# An antibody Fv against ribosomal protein uL29

The target was the archaeal large ribosomal subunit protein uL29: MPILRMSQIREMSREDQERRLEEFRTELSKVKTMIKAGGSIENPGRVKALKKTIARVLTVMREEELAS

The starting Fv, numbered sequentially along each chain (H: heavy, L: light, target residues unprefixed), was: VH: QVQLVQSGAEVKKPGSSVKVSCKASGGTFSTSWIHWVRQAPGQGLEWMGGIFVGFDDTDYNQRFKGRVTITADESTSTAYMELSSLRSEDTAVYYCARPIEDEYTRSIWAYWGQGTLVTVSS VL: DIVMTQTPLSLSVTPGQPASISCRSSQSLSSEKKRTYVHWYLQKPGQSPQLLIYFGSNRFSGVPDRFSGSGSGTDFTLKISRVEAEDVGVYYCMQGWSDPITFGQGTKLEIK

The predicted pose of the binder on its target:
């Protein structure tokens, strides 16, 4: 499941959406780096959840651009 | 141009399952949502669920929880909706729908499949 | 679930006359940023639904300018300034604010 629901993201300001997006991207990058350093993912569902949540934030941001 | 072509009509017995396909052409498939909507004879539209294809991110209508499975195959640009434990009330036309061609759009459904009639004879 | 209530459920209109279809939601569908997550579809007889209006008031490409959408919060309206024979079908409002995505019951428009 993603970390955020669509309505939660829609209630955020654009500034908060951008901040959250960067936070999720940074966390995803850290997890990928730990895997490359020979670590195993403690929660493999976390990577999937981060990717899904990033996609949802991008979706809301794009829809707001299309809504005038 | 985006086009959605669905599999053909099916006649099913109660208790069985049906899997409807929706082949997309044109546009970007992996960064798109594909939704499934049904319409019983003479009735309105009912959203069943949707999938963000690239990350297999699914959302289901709670009314169908446990009976509906939505999947996608990026290599064939095809989405699937499987409905199990069929009842006569599941007799309907099933549509797939896709948002406008822009990446990461979800609810602006510009493209619809032709519909697939599923008849469940009791 | 957000309930979308359409009125009227059936509408018979003389060609050239205006038509108005109302949709009311059980919860607000507008963000504080004034974005309205309501979309309108037309299903012509024997066809798949087609998009008319998105985000409350934006006409989709190819939709005649006699179609307009308005409203915010919980009350939304689709207007046809001059009804034509090709406008016959069932009109649905749809909310995209919160899952599950839900539709109004539909409004059947016929020509008198």
């Amino acid at each position: 499941m993603p970390i955020l629901r669509m309505s939660q993201i829609r209630e955020m300001s654009r500034e908060d959406q951008e901040r959250r997006l960067e936070e999720f991207r940074t966390e995803l990058s850290k997890v990928k780096t730990m895997i490359k350093a020979g670590g195993s993912i403690e929660n493999p569902g976390r990577v999937k959840a981060l990717k899904k949540t990033i996609a949802r934030v991008l979706t809301v941001m794009r829809e707001e651009e299309l809504a005038s | 141009q985006v086009q959605l072509v669905q599999s053909g009509a099916e006649v099913k017995k109660p208790g069985s399952s049906v899997k409807v396909s929706c082949k997309a052409s044109g546009g970007t498939f992996s960064t798109s949502w594909i939704h499934w909507v049904r319409q019983a004879p003479g009735q309105g539209l009912e959203w069943m669920g949707g999938i963000f294809v690239g990350f297999d991110d699914t959302d289901y209508n709670q009314r169908f929880k446990g009976r509906v499975t939505i999947t996608a195959d990026e290599s064939t640009s095809t989405a699937y909706m499987e409905l199990s434990s069929l009842r006569s009330e599941d007799t309907a036309v099933y549509y797939c729908a896709r948002p406008i061609e822009d990446e990461y759009t979800r609810s602006i459904w510009a493209y619809w499949g032709q519909g697939t009639l599923v008849t469940v004879s009791s | 679930d957000i309930v979308m209530t359409q009125t009227p459920l059936s509408l018979s209109v003389t060609p050239g006359q205006p038509a108005s279809i109302s949709c009311r939601s059980s919860q607000s569908l507008s963000s504080e940023k004034k974005r309205t997550y309501v979309h309108w579809y037309l299903q012509k007889p024997g066809q798949s639904p087609q998009l008319l209006i998105y985000f409350g008031s934006n006409r989709f490409s190819g939709v005649p300018d006699r179609f307009s959408g308005s409203g915010s919060g919980t009350d939304f309206t689709l207007k046809i300034s001059r009804v034509e024979a090709e406008d016959v079908g069932v009109y649905y409002c749809m909310q995209g604010w919160s899952d599950p995505i839900t539709f109004g019951q539909g409004t059947k428009l016929e020509i008198k």

All structures and effects on binding here came from structure prediction, so they are presumably sensible estimates but were never measured.

## The heavy-chain loops along K52 to L66

Design 1 combined H:T105Q and H:I108L in CDR-H3 with L:N58W in CDR-L2, and it scored below the start. H:I108 had rested against L66, while H:T105 and L:N58 had only grazed the target near that residue. The variant could not be placed reliably on the target, so the loss could not be traced to any one change.

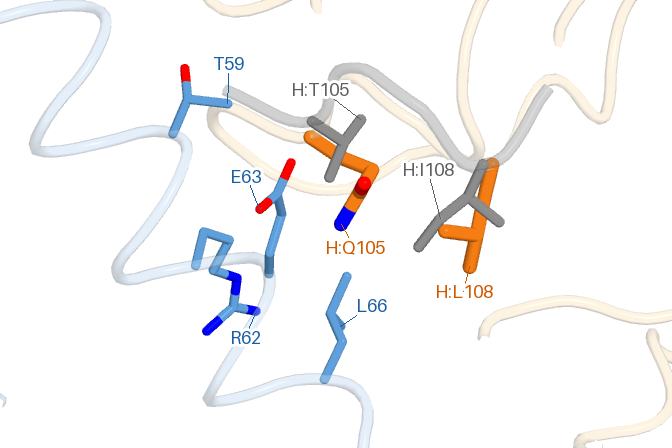
H:T105Q and H:I108L near T59, R62, E63 and L66, with old side chains gray, new ones orange and target residues blue. Throughout, dashed lines are the polar contacts of just the one model drawn; the text counts only contacts that most of the models share.

Design 2 made H:D57T in CDR-H2 with H:R106T and H:S107G in CDR-H3, and was predicted to weaken binding greatly. In the start, H:D57 formed a salt bridge with R56, and the backbones of H:R106 and H:S107 hydrogen-bonded to E63. No dependable pose emerged. Glycine may have loosened the loop holding E63, but its effect was not isolated.

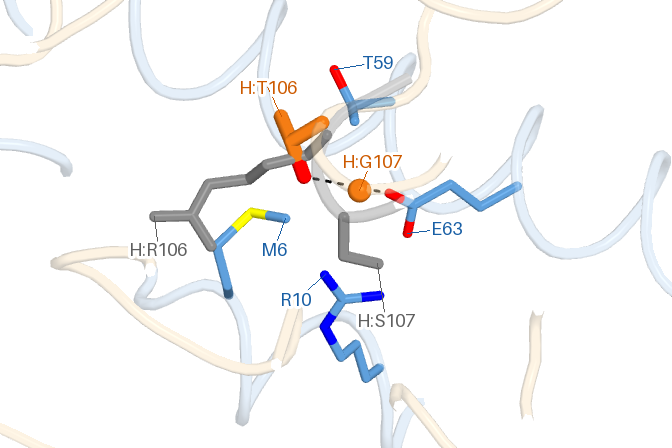
H:R106T and H:S107G with M6, R10, T59 and E63.

## CDR-L1 at E64 and CDR-H2 at A55

Design 3 carried only L:R35I, in CDR-L1. It scored above the start and became the best design so far. The arginine had lain against E64 and A67 and hydrogen-bonded to the E64 backbone. Isoleucine kept the packing without the bond, suggesting that a compact side chain suited this spot better than a long, charged one. Elsewhere, H:D57 gained a salt bridge to K52 and L:K33 settled against E64, while CDR-H3 lost packing on M6 and L66.

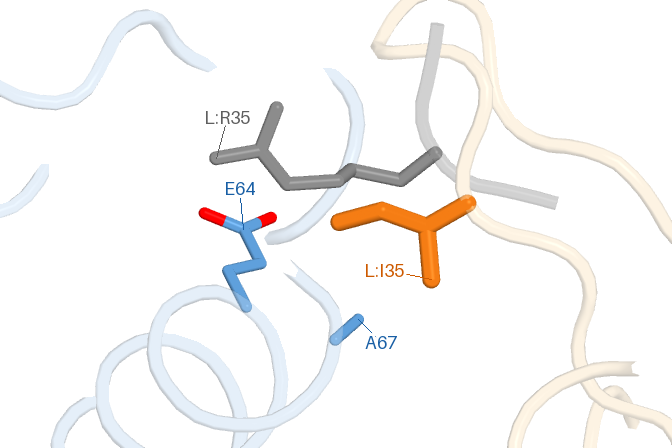
L:R35I beside E64 and A67.

Design 4 added H:F52L and H:D57W in CDR-H2 and H:R106K in CDR-H3. The set was computed to be favorable and was carried forward. Tryptophan traded the aspartate's salt bridges for packing across K52, A55 and R56, as a broad ring can along the hydrocarbon stems of basic residues. H:L52 only brushed A55, where phenylalanine had packed, and H:K106 kept the backbone bond to E63. H:S107 gained a hydrogen bond to E63, while H:D59 lost its bridge to R56. No single change could be credited.

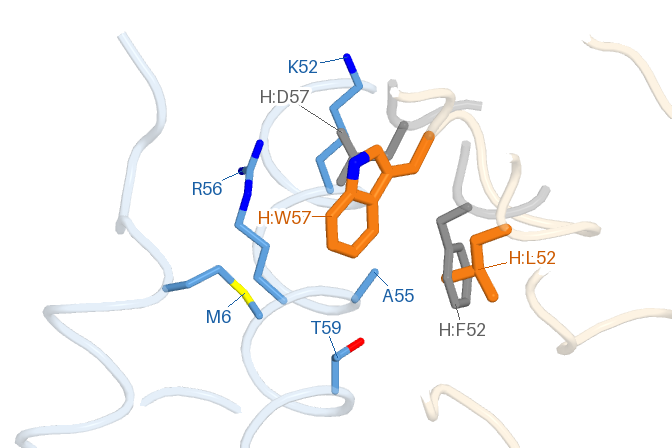
H:D57W and H:F52L around K52, A55 and R56.

Design 5, with H:D56T and H:W57N in CDR-H2 and H:Y104R in CDR-H3, scored below design 4. H:T56 lost a faint contact with K48, and H:N57 hydrogen-bonded to K52 but no longer covered R56. H:R104 preserved the tyrosine's contacts with L58 and T59. Farther along, H:S107 let go of E63 and H:I108 left L66, so a poorer fit of CDR-H3 may have contributed.

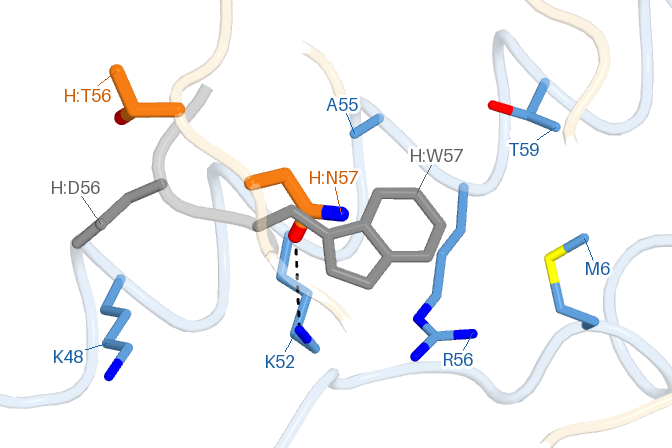
H:W57N and H:D56T near K48, K52, A55 and R56.

## R62, E63 and the target's C-terminus

Design 6 paired H:E101D in CDR-H3 with L:N58K in CDR-L2. It was predicted to strengthen binding and replaced design 4 as the best design so far. The glutamate had made no lasting contact, whereas the shorter aspartate lay against R62 and formed a salt bridge. The lysine reached farther than asparagine, packing on A67 and hydrogen-bonding to the backbone of the terminal S68. Either change, or both, could have supplied the gain.

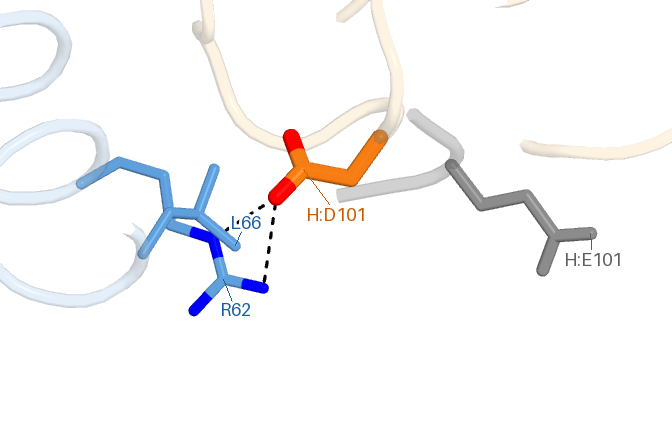
H:E101D with R62 and L66.

Design 7 restored the starting residue through H:K106R and scored level with design 6, so lysine stayed. Both residues bonded to E63 through their backbone, which probably explained why these basic side chains were interchangeable.

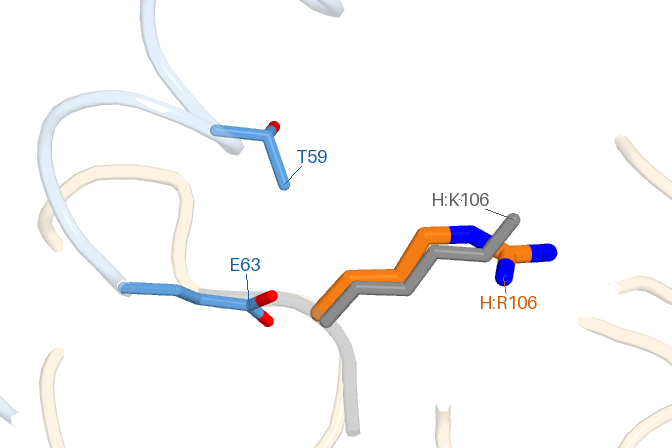
H:K106R near T59 and E63.

## The CDR-H2 and CDR-L1 flanks

Design 8 introduced H:F55V in CDR-H2 and L:I35T in CDR-L1, which left predicted binding about the same and were not kept. Phenylalanine had covered K51 and A55, while valine sat on K51 and K52. Threonine retained A67 but lost E64. New contacts from H:Y104 to A55 and from L:Y37 to R10 may have compensated for the smaller side chains.

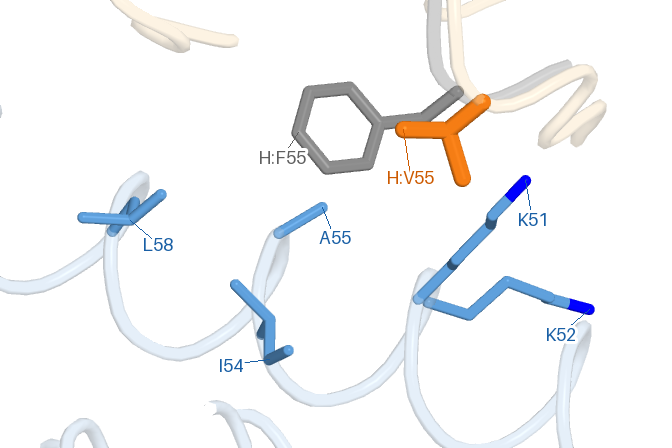
H:F55V among K51, K52, I54, A55 and L58.

Design 9 joined H:L52S in CDR-H2 to L:K33Y in CDR-L1 and scored far below design 6. Serine gave up only a marginal contact with A55. L:K33, however, had tied together separate stretches of the target, hydrogen-bonding to the backbones of R10 and M12 while forming a salt bridge with E64. The uncharged tyrosine shifted to M12 and S13 and abandoned E64. That made it the likelier cause, although it was not tested alone.

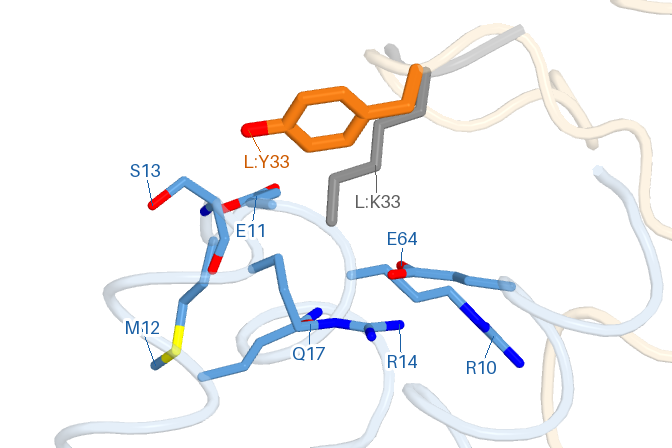
L:K33Y with R10, M12, S13 and E64.

In design 10, H:W57D in CDR-H2 and L:T36R in CDR-L1 were together computed to be neutral, and design 6 stood. Neither residue at L:36 engaged the target steadily. Aspartate replaced the ring's broad packing with salt bridges to K52 and R56, and H:W33 gained a hydrogen bond to T59. This basic patch apparently accepted either an aromatic surface or an opposite charge, a reason not to credit tryptophan alone for design 4.

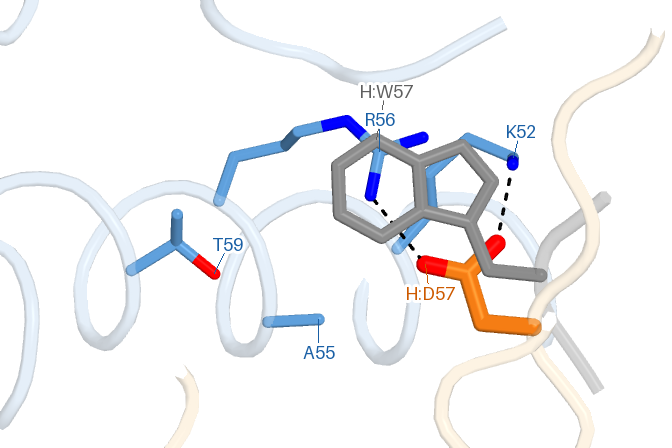
H:W57D facing K52, A55, R56 and T59.

Design 11 combined H:W57D with H:T105V in CDR-H3 and L:I35R in CDR-L1, and was computed to be unfavorable. This time H:D57 bridged only to K52, with H:D59 taking R56. Valine kept the threonine's packing on E63 and L66 and added R62. L:R35 regained its bond to the E64 backbone, but L:K33 stopped packing against E64. Read alongside designs 3 and 10, the result pointed tentatively to the returning arginine.

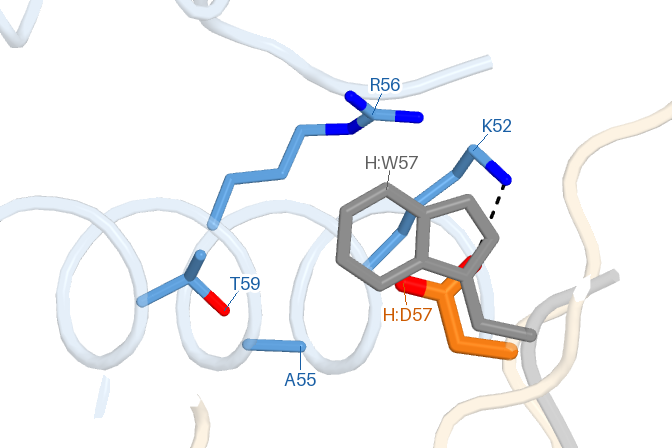
H:W57D beside K52, A55, R56 and T59.

## CDR-H3 along the helix and the light chain at R10

Design 12 placed H:T105K in CDR-H3 and L:Y37D in CDR-L1, and the pair was predicted to weaken binding sharply. H:T105 had fitted against E63 and L66, and L:Y37 against R10. With no trustworthy pose, the new contacts were unknown. Both changes offered a charge opposite to a nearby target residue, which was evidently not enough, perhaps because the original shapes mattered more.

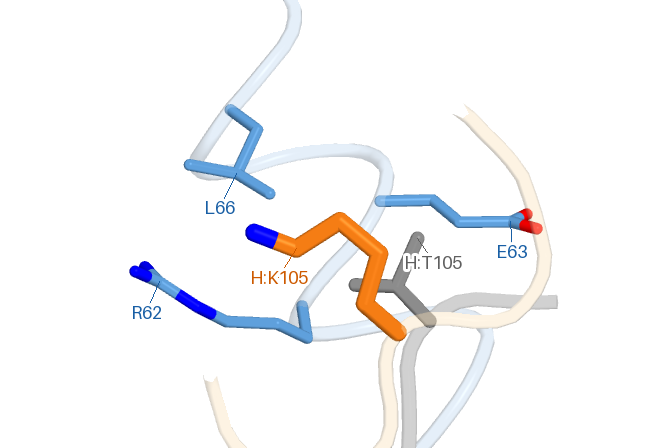
H:T105K near R62, E63 and L66.

Design 13 altered CDR-H3 with H:D101Y, H:K106R and H:S107T, and it scored below design 6. Tyrosine lost the salt bridge and scarcely reached R62, while H:R106 and H:T107 maintained the backbone bonds to E63. L:K33 also lost its bond to R10. Since H:K106R alone had been neutral, removing the acid beside R62 was a plausible cause, though H:S107T could not be excluded.

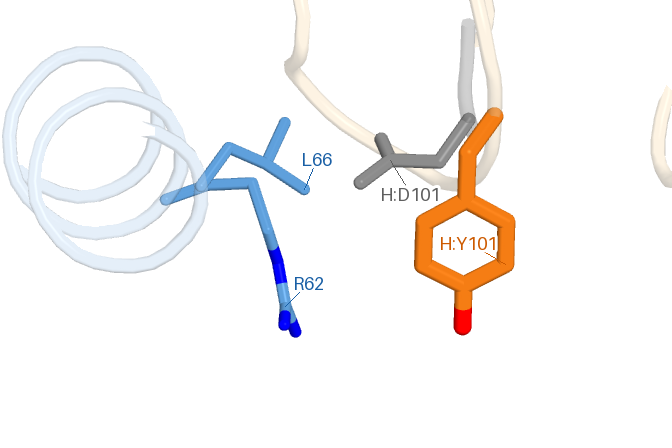
H:D101Y with R62 and L66.

Design 14, carrying H:Y104T in CDR-H3 and L:W97Y in CDR-L3, made no clear difference to predicted binding and was not carried forward. Threonine stopped packing on T59 but kept the backbone bond to it, stayed against L58 and added a hydrogen bond to the L58 backbone. L:Y97 reproduced the tryptophan's packing and backbone bond at R10. Smaller residues seemed acceptable here when the main contacts survived.

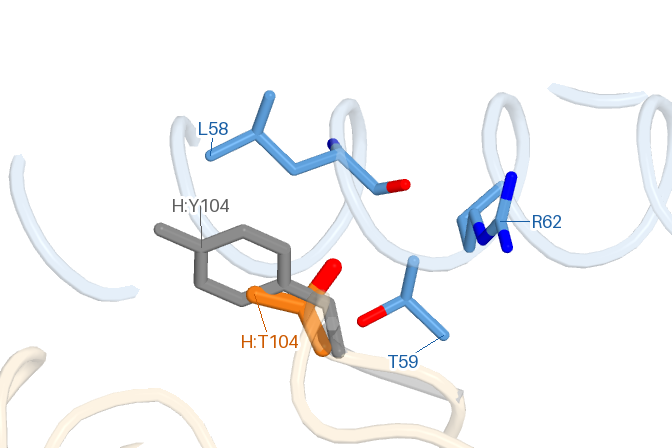
H:Y104T beside L58, T59 and R62.

Design 15 made H:D101H and H:Y104W in CDR-H3, a combination computed to be unfavorable against design 6. Histidine moved to L66 and lost the salt bridge with R62. Tryptophan spread over A55, L58 and R62 and kept the backbone bond to T59, while L:K33 again lost its bond to R10. The resemblance to design 13 suggested that aspartate mattered at H:101, although the bulkier ring may also have carried a cost.

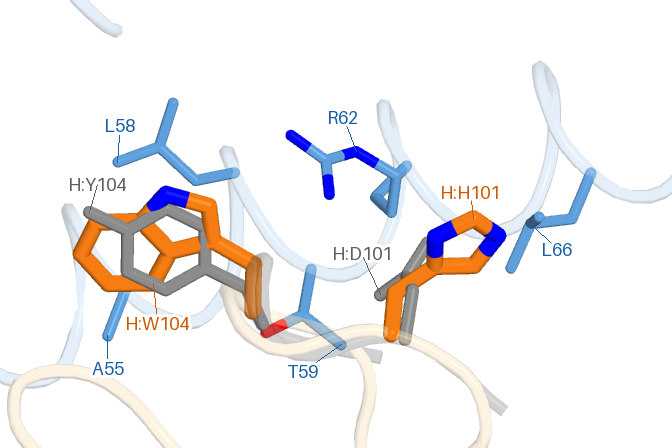
H:Y104W and H:D101H with A55, L58, T59, R62 and L66.

## The whole interface

Design 6 was the best overall, scoring far above the start with a confidently predicted interface. It carried H:F52L, H:D57W, H:E101D, H:R106K, L:R35I and L:N58K.

Its sequence was: VH: QVQLVQSGAEVKKPGSSVKVSCKASGGTFSTSWIHWVRQAPGQGLEWMGGILVGFDWTDYNQRFKGRVTITADESTSTAYMELSSLRSEDTAVYYCARPIDDEYTKSIWAYWGQGTLVTVSS VL: DIVMTQTPLSLSVTPGQPASISCRSSQSLSSEKKITYVHWYLQKPGQSPQLLIYFGSKRFSGVPDRFSGSGSGTDFTLKISRVEAEDVGVYYCMQGWSDPITFGQGTKLEIK

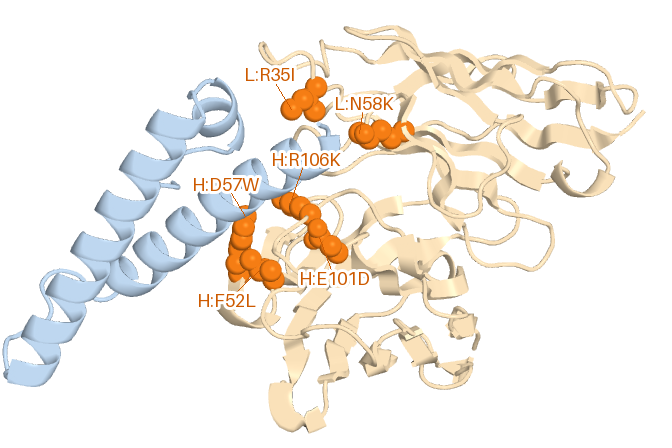
The final complex, with the target pale blue, the binder pale orange and side chains that differ from the start as orange spheres.

The predictions favored a binder that followed the target's helix from K51 to A67 while also holding the region around R10. At the center, they favored aspartate at H:101, joining H:E103 at R62, a compact threonine at H:105, and backbone bonds from H:106 and H:107 to E63. Lysine or arginine served at H:106, tyrosine or threonine at H:104, and tryptophan or aspartate at H:57 against K52 and R56.

On the light chain, they favored lysine at L:33 to link R10 and M12 with E64, a short branched residue at L:35, and lysine at L:58 toward the C-terminus. Aromatic rings at L:37 and L:97 covered R10, while L:F55 covered E63, L66 and A67.

The predictions argued most directly against arginine at L:35. With less certainty, because those changes came in groups, they also disfavored replacing L:K33 or H:D101 with a ring, putting glycine at H:107, and swapping the packing at H:105 and L:37 for charges.